# Shaping a nanobody against a cupin domain protein

The target, a cupin domain protein from Pseudomonadota: MRRIVTGHDRGKSVVMIDSPPSRSIGEDVGGLYEIWNTDGDPINSSDSSDKADIDIVLSPAKNGTKFRYFKINPTPDGVPPEILENLAAEAFKKIGAEHERVDTTKHPTMHKTKTIDYIILLEGDVTLLLDEDEVVLQPFDVVVQRGTNHAWINNGSEPALFIAVLIDANINE

The starting binder, a 112-residue nanobody: EVQLVESGGGLVQAGGSLRLSCVASGITIKDHYIAWYRQPPGNERDWVATISNTLIKYADSVKGRFTVSRDNAKNTLYLQMNSLEPEDTATYYCWDMTAYIWGQGTLVTVSS

A model of the two together, with the target as the first chain:
């Protein structure tokens, strides 16, 4: 994973950052890999700080955005539901997202955020699970997540890889 | 490099006991969910037991006969198997459920 961030030096375009993600968390449970954040509106291009170089939480700041890679590990097979629930609870805690598991009746990893998300599957065999629907994804399929309760079910044998932009939003259900 | 390596498998008579070990290297398993699975010949892998800091759970077929334990100083998981039956014949795997890492397996054969 490599991020390139551009900016201005004396009115000329330059590379400001050429590095791996600024921070990552929860790599052992898949993980979040942070590329870039914005923390307000309007965005001031003269602010050259790396706002992704902060303690990681799942959702962006009010009126902000978060741009990241994320990984989803394969689901354990054949275990009691209690163990799946505990694994999901610990994984979401490791990524600072335990409060976003609002209704897990249908699946332990069901969660929602007050965001519009632009999401691309890059690698893996994944089903998007919603309250009333399921969608089997192919690599390079795109999902616009509109604050909906969902789970990513990895049916493969390897971590699935996504790239996403989360945009703070007012969600009315 | 992260590895889980099982050992302690072998041939045992029905009613006998074995102790399996799973040694982790390249990762610390202290705060992880670690499981034992078994695969009988020609069958799918079955869950046997899970241990974490907060719970220990067993499959009904092994309750009261098998005990899972952990030595954090040795970064090692154990499975004590007592009162073995021919139906316990399988390749036994350890699996770090937190890190998604499988061991290579160790064969247990229980003769009647």
């Amino acid at each position: 994973m490599r991020r390139i961030v551009t900016g201005h030096d004396r009115g000329k375009s330059v590379v400001m950052i050429d590095s791996p993600p600024s921070r990552s968390i929860g790599e052992d449970v898949g993980g979040l890999y942070e590329i870039w954040n914005t923390d307000g509106d309007p965005i001031n291009s003269s602010d050259s700080s790396d706002k992704a170089d902060i303690d990681i939480v799942l959702s962006p700041a009010k009126n902000g955005t978060k741009f990241r890679y994320f990984k989803i590990n394969p689901t354990p097979d054949g275990v009691p539901p209690e163990i799946l629930e505990n694994l999901a609870a610990e994984a979401f805690k490791k990524i600072g997202a335990e409060h976003e598991r609002v209704d897990t009746t249908k699946h332990p990893t069901m969660h929602k955020t007050k965001t519009i998300d632009y999401i691309i599957l890059l690698e893996g065999d994944v089903t998007l699970l919603l309250d009333e629907d399921e969608v089997v994804l192919q690599p390079f399929d795109v999902v616009v997540q509109r604050g909906t309760n969902h789970a990513w079910i990895n049916n493969g044998s390897e971590p699935a890889l996504f790239i996403a932009v989360l945009i703070d939003a007012n969600i009315n259900e | 490099e992260v590895q889980l390596v099982e050992s302690g498998g072998g041939l045992v008579q029905a009613g006998g006991s074995l102790r399996l070990s799973c040694v982790a290297s390249g990762i610390t398993i202290k705060d992880h969910y670690i499981a034992w699975y078994r695969q009988p010949p020609g069958n799918e892998r079955d869950w046997v037991a899970t241990i974490s800091n907060t719970l220990i759970k067993y499959a009904d077929s092994v309750k009261g006969r098998f005990t899972v334990s952990r030595d954090n100083a040795k970064n090692t998981l154990y499975l004590q198997m007592n009162s073995l039956e021919p139906e316990d014949t399988a390749t036994y795997y350890c699996w770090d459920m937190t890190a998604y890492i499988w061991g290579q397996g160790t064969l247990v054969t229980v003769s009647s």

The site combines a helical stretch of the target, from Glu82 to Lys94, with loops around Asp28, Asn73 to Pro80, and Ser157. The binder meets it with all three complementarity-determining regions (CDRs) and with framework residues Tyr37 and Trp47. Numbering runs sequentially along each chain and follows no antibody scheme.

All structures and mutation effects here come from computer prediction, and none is measured. Each trial is compared with the baseline, the best design up to that point.

## K57H/A99D

In the binder, CDR2 Lys57 forms a salt bridge with target Glu82 and rests on Ile83, while CDR3 Ala99 grazes target Asp28. What happens with histidine and aspartate in their places?

The pair is computed to be unfavorable, and no reliable binding pose emerges. Histidine may weaken the salt bridge, or aspartate may repel Asp28, but the two effects cannot be separated.

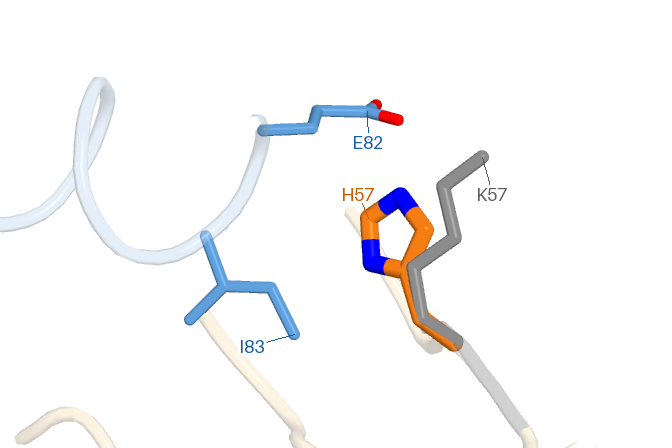
K57H overlaid on the earlier pose near target Glu82 and Ile83, with the old side chain gray, the new one orange and target residues blue. The close-ups each come from a single predicted structure, whose polar contacts are dashed; a bond that most other predictions lack is treated as absent in the text.

## T98R

Binder Thr98, in CDR3, lightly brushes target Asp28, Val29, Asn73, Leu87 and Lys94. How does a long, positive arginine fare here?

The predicted effect is negative, and the binder's placement becomes uncertain. With so many neighbors, arginine may simply lack room.

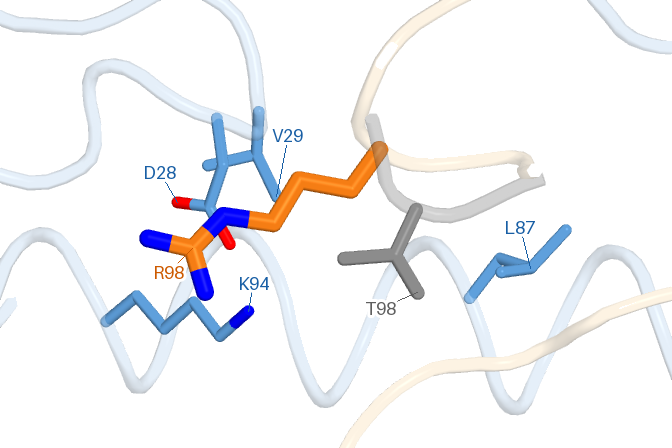
T98R overlaid on the earlier pose, with target Asp28, Val29, Leu87 and Lys94.

## M97L

Met97 in the binder's CDR3 lies against a hydrophobic patch of target Pro76, Val79, Ile83 and Leu87. What does swapping it for leucine do?

Predicted affinity is much higher, and M97L enters the baseline. Leu97 keeps Pro76, Val79 and Leu87 but gives up Ile83. The gain probably reflects fit: a shorter, branched side chain may settle into the patch with less flexibility to lose.

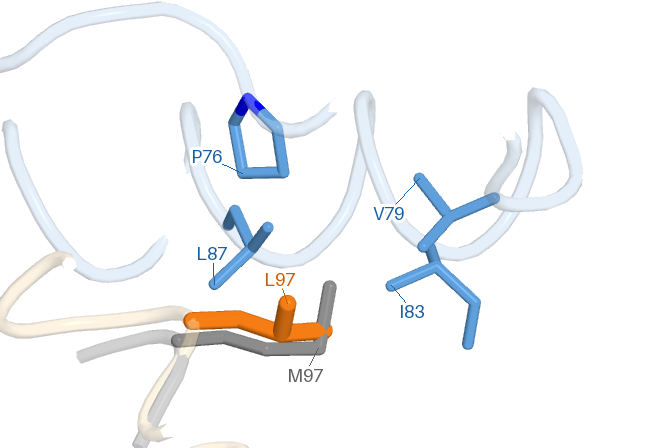
M97L with target Pro76, Val79, Ile83 and Leu87.

## T98I

Binder Thr98 now makes a backbone hydrogen bond to target Asn73. Does isoleucine, similarly branched but nonpolar, suit the position?

It is predicted to be strongly deleterious, leaving no dependable pose. A backbone bond needs no particular side chain, so the likelier cause is extra bulk or the missing hydroxyl. Arginine shares both features.

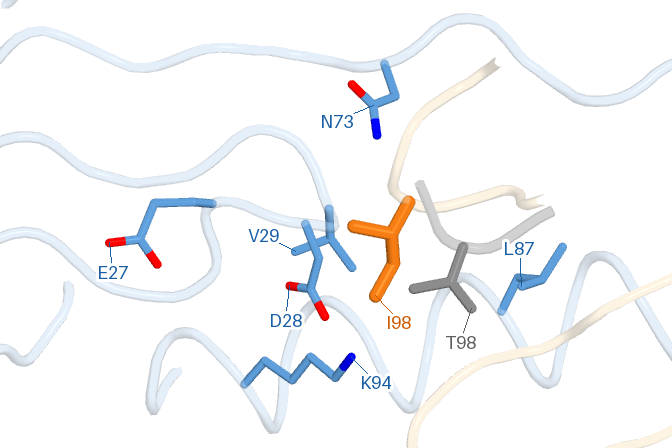
T98I overlaid on the earlier pose, with target residues including Asp28, Asn73 and Leu87.

## L55F

Leu55 in the binder's CDR2 sits against target Ile83. What comes of an aromatic ring there?

The variant ranks far worse. Phe55 still meets Ile83 and reaches target Asn86, and binder Trp47 also gains contact with Ile83. These additions do not explain the loss, though the ring may fit awkwardly against the helix.

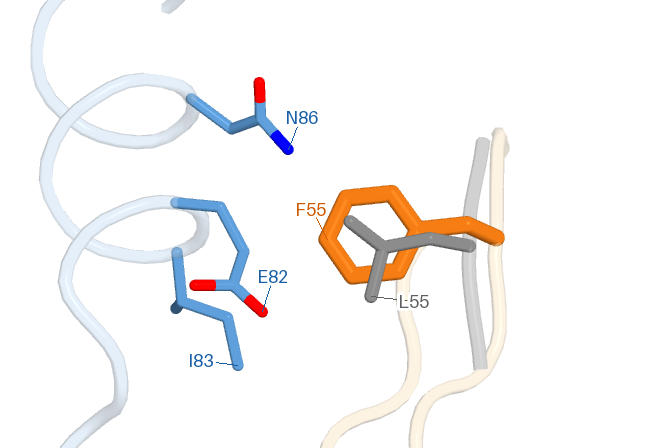
L55F with target Glu82, Ile83 and Asn86.

## H32F/Y33H

In the binder's CDR1, His32 touches and hydrogen-bonds to target Asp28, while Tyr33 lies along target Asn86, Leu87 and Glu90. How do phenylalanine at 32 and histidine at 33 perform together?

The predicted effect is strongly negative, with no trustworthy pose. Phenylalanine cannot donate a side-chain hydrogen bond to Asp28, which is a plausible cause, but this trial cannot assign blame to either mutation.

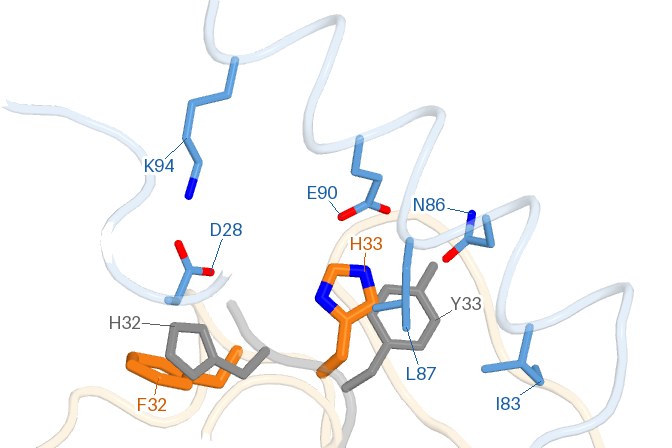
H32F/Y33H with target residues including Asp28, Asn86, Leu87 and Glu90.

## Y100R

Binder Tyr100, in CDR3, leans on target Asn73, Pro74 and Ser157. What if arginine takes its place?

Predicted affinity is much lower, and the complex has no well-defined arrangement. A long, charged side chain may be hard to accommodate between these target loops.

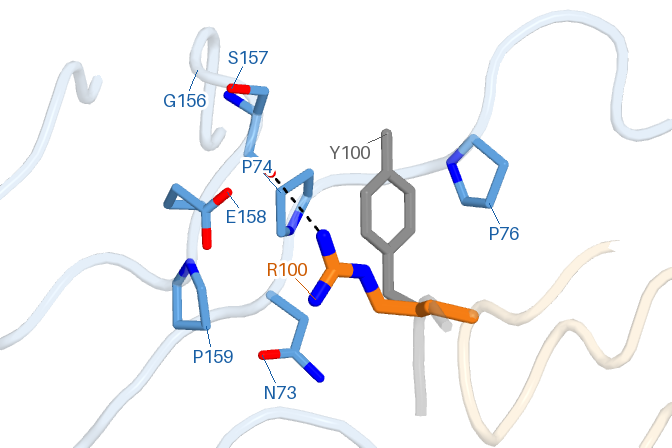
Y100R with target residues including Asn73, Pro74 and Ser157.

## A99Q

Binder Ala99 makes only glancing contact with target Asp28 and Asn73. What does a longer, polar glutamine do here?

The mutation is computed to be unfavorable. Gln99 merely skims Asp28, and binder His32 loses its hydrogen bond to that residue. Binder Trp47 and Tyr100 pick up target Gly78 and Pro159, respectively, but these contacts apparently do not make up for the disturbance.

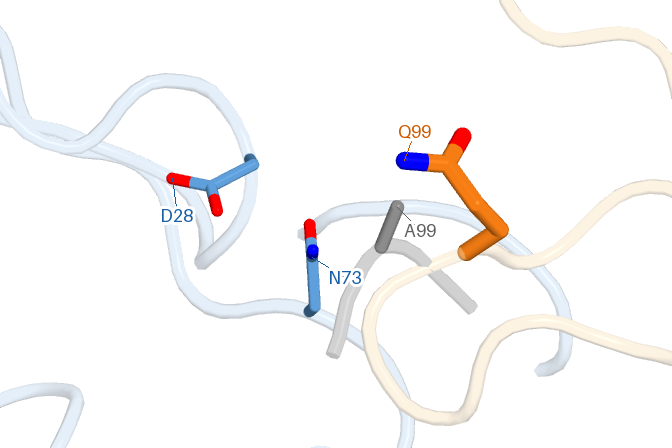
A99Q with target Asp28 and Asn73.

## Y33H/W95N

Binder Tyr33 rests on target Asn86, Leu87 and Glu90. Binder Trp95, in CDR3, touched target Pro76 at the start but has no consistent contact in the baseline. What follows from histidine at 33 and asparagine at 95?

The pair is predicted to be beneficial, and both mutations are carried forward. His33 stays on Leu87 and hydrogen-bonds to Glu90, binder Trp47 gains target Ile83, and Asn95 has no lasting contact. The new bond may help, though neither mutation is tested alone. Since Y33H is acceptable here, suspicion in the earlier pair shifts toward H32F.

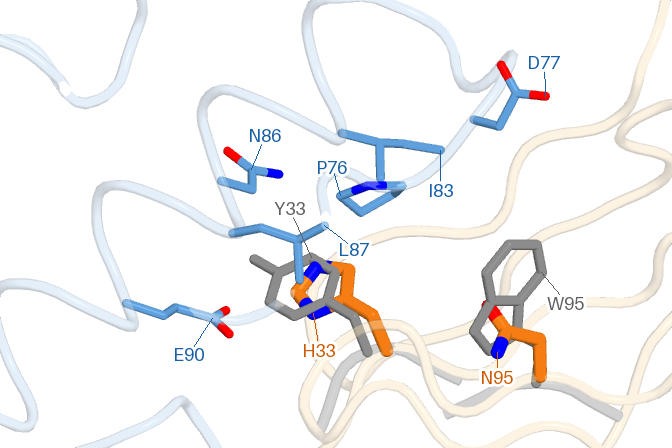
Y33H/W95N with target residues including Pro76, Leu87 and Glu90.

## K57H/Y100V

Binder Lys57 contacts target Glu82 and Ile83, forming a salt bridge with the former, and binder Tyr100 touches target Asn73, Pro74 and Ser157. How does the design respond to histidine and valine at these positions?

It ranks worse. His57 keeps both neighbors but trades the salt bridge for a hydrogen bond, Val100 loses Ser157, and binder His33 adds a hydrogen bond to target Asn86. The lost charge pairing may matter, but either mutation could be responsible.

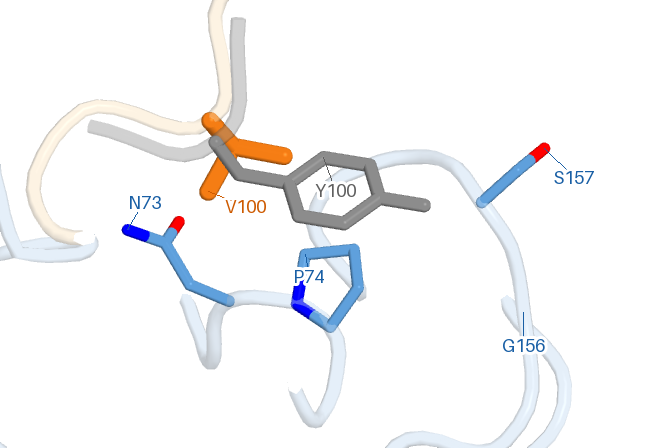
Y100V with target Asn73, Pro74, Gly156 and Ser157.

## K57Y

Binder Lys57 still pairs with target Glu82 beside Ile83. Is tyrosine a fitting replacement?

The change is computed to be highly unfavorable, and no convincing pose is found. Tyrosine removes the positive charge and puts a rigid ring next to the helix, and either could account for the result.

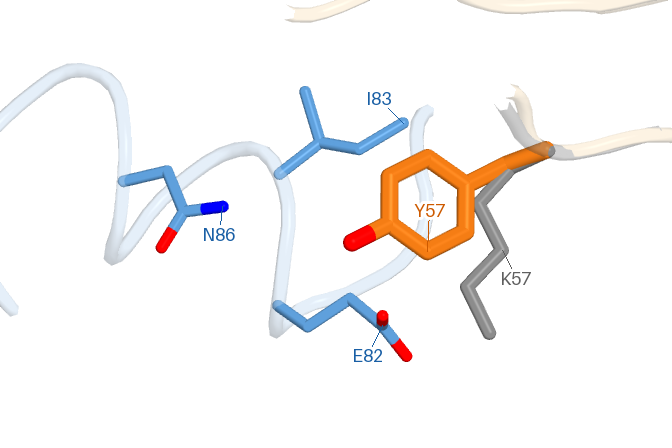
K57Y overlaid on the earlier pose, with target Glu82, Ile83 and Asn86.

## Y100S

The ring of binder Tyr100 remains by target Asn73, Pro74 and Ser157. What is the effect of a small serine?

It is predicted to be neutral, so the baseline keeps tyrosine. Ser100 holds Asn73 and Pro74 without Ser157, and binder Leu55 gains target Asn86. The ring thus seems dispensable, suggesting that arginine's problem was its own charge or length. It also points toward K57H in the valine trial, although valine need not behave like serine.

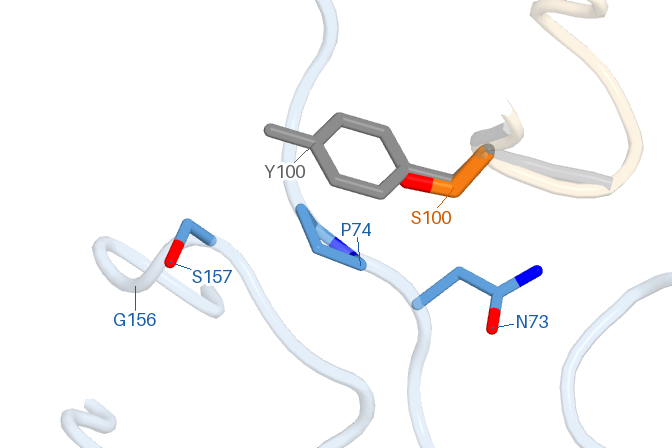
Y100S with target Asn73, Pro74, Gly156 and Ser157.

## L55F with His33 and Asn95 present

Binder Leu55 still rests on target Ile83. How does phenylalanine do in the updated baseline?

Predicted affinity is lower, by a smaller margin than before. Phe55 again touches Ile83 and Asn86. A loss in two backgrounds suggests that the ring itself is a poor match for this surface.

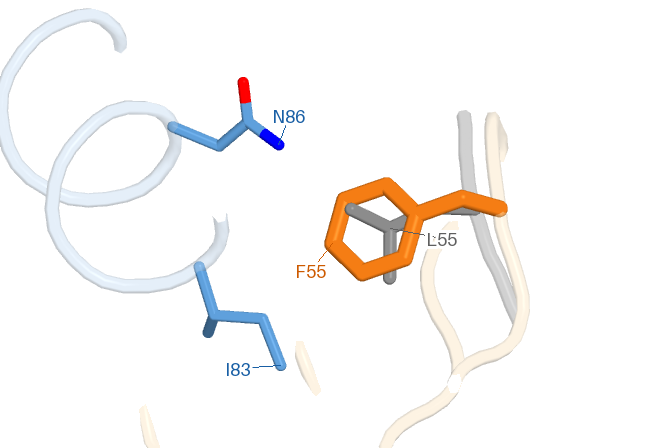
L55F with target Ile83 and Asn86.

## K57R

Binder Lys57 offers a positive charge to target Glu82 and a hydrocarbon stem to Ile83. What changes with arginine?

The variant ranks about the same, and lysine stays. Arg57 retains the salt bridge and the Ile83 contact, while binder Leu55 gains target Asn86. Alongside the histidine and tyrosine results, this suggests a preference for a long, flexible, positive side chain.

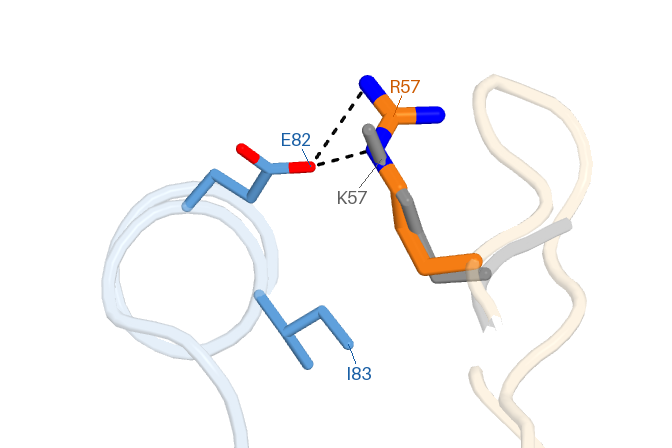
K57R with target Glu82 and Ile83.

## I34V

Ile34, in the binder's CDR1, has no regular contact with the target. Does shortening it to valine make a difference?

The predicted effect is positive, and I34V joins the baseline. Val34 makes no steady contact either, but binder Leu55 gains target Asn86, and binder Lys57 no longer presses against target Glu82. These shifts do not clearly explain the gain, which may come from packing within the nanobody.

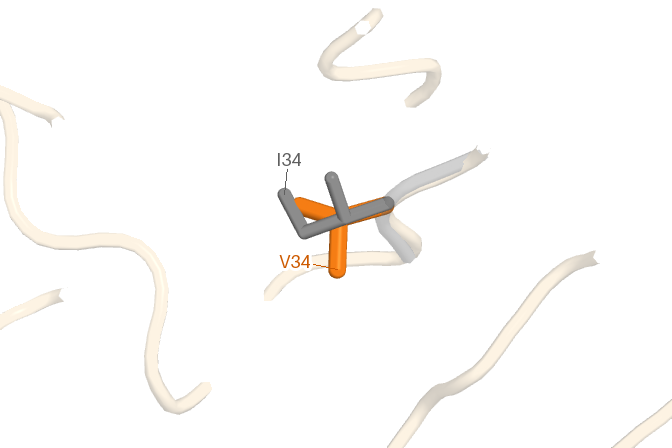
I34V, with no target residue close enough to be drawn.

## T54N

Thr54 in the binder's CDR2 just reaches target Asn86 and Glu90. How does asparagine compare?

It is predicted to be deleterious. Asn54 has no stable contact, and other binder residues rearrange: Ser52 meets target Ile83 and hydrogen-bonds to Asn86, Leu55 loses Asn86, and Trp47 exchanges Ile83 for target Gly78. Threonine may help hold the loop in a better position.

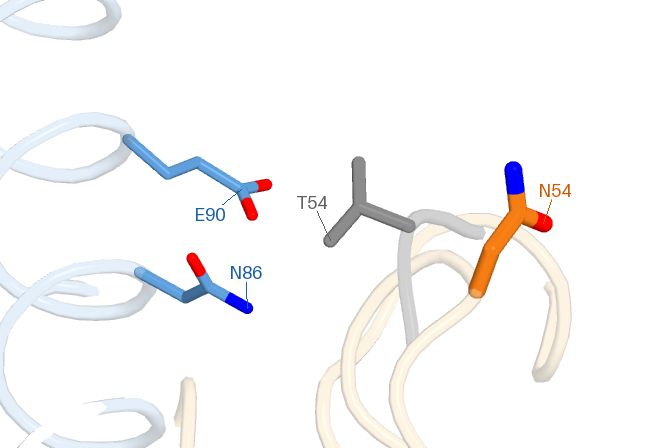
T54N with target Asn86 and Glu90.

## L97P

Binder Leu97 nestles against target Pro76, Val79 and Leu87. What does proline, also nonpolar, do in this spot?

The variant ranks far worse and yields no credible pose. Proline has less reach and constrains the backbone, so it may both leave the patch uncovered and distort CDR3.

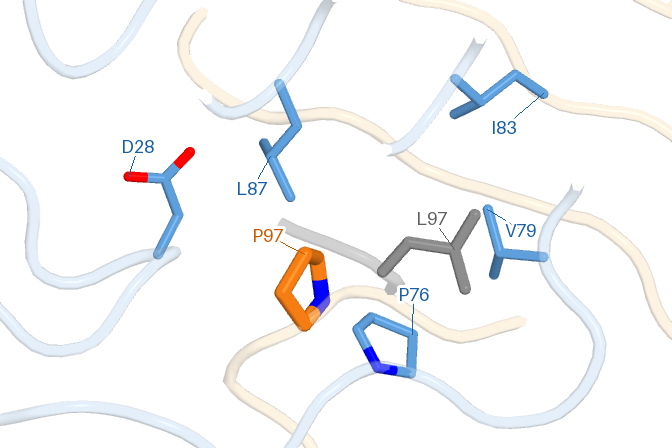
L97P with target residues including Pro76, Val79, Ile83 and Leu87.

## What this target wants from a binder

The best design carries Y33H/I34V/W95N/M97L. It ranks far better than the start, and its interface is modelled with confidence.

Its sequence: EVQLVESGGGLVQAGGSLRLSCVASGITIKDHHVAWYRQPPGNERDWVATISNTLIKYADSVKGRFTVSRDNAKNTLYLQMNSLEPEDTATYYCNDLTAYIWGQGTLVTVSS

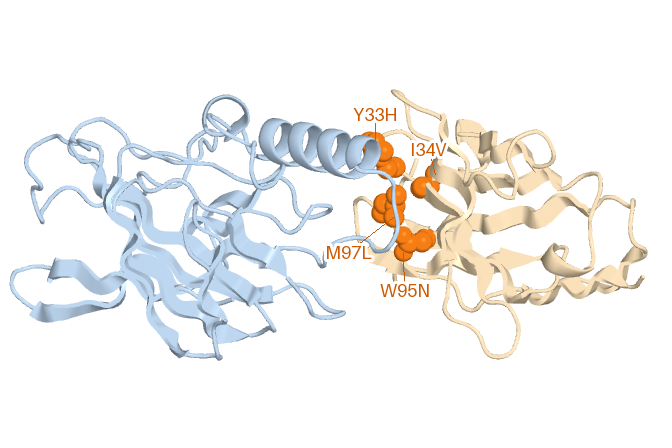
The final complex, with the target pale blue, the binder pale orange and side chains that differ from the start as orange spheres.

The predictions favor close-fitting nonpolar side chains on the target's hydrophobic patch. Binder Leu97, the source of the largest gain, covers target Pro76, Val79 and Leu87, while binder Trp47, Thr50 and Leu55 gather around target Ile83.

Around this core, they favor hydrogen-bonding partners for the target's acidic residues: binder His32 for Asp28 and binder His33 for Glu90, the latter supported only together with Asn95. Binder Tyr37 bonds to the backbone of target Asp77, and the backbone of binder Thr98 bonds to target Asn73. Lysine or arginine is preferred at binder position 57, although the final model shows Lys57 only against Ile83, without the Glu82 salt bridge.

Elsewhere in the binder, the predictions favor valine at 34, threonine at 54 and 98, and alanine at 99, with either tyrosine or serine at 100. They argue against rings at 55 and 57, proline at 97, larger side chains at 98 and 99, arginine at 100, and probably the loss of histidine at 32.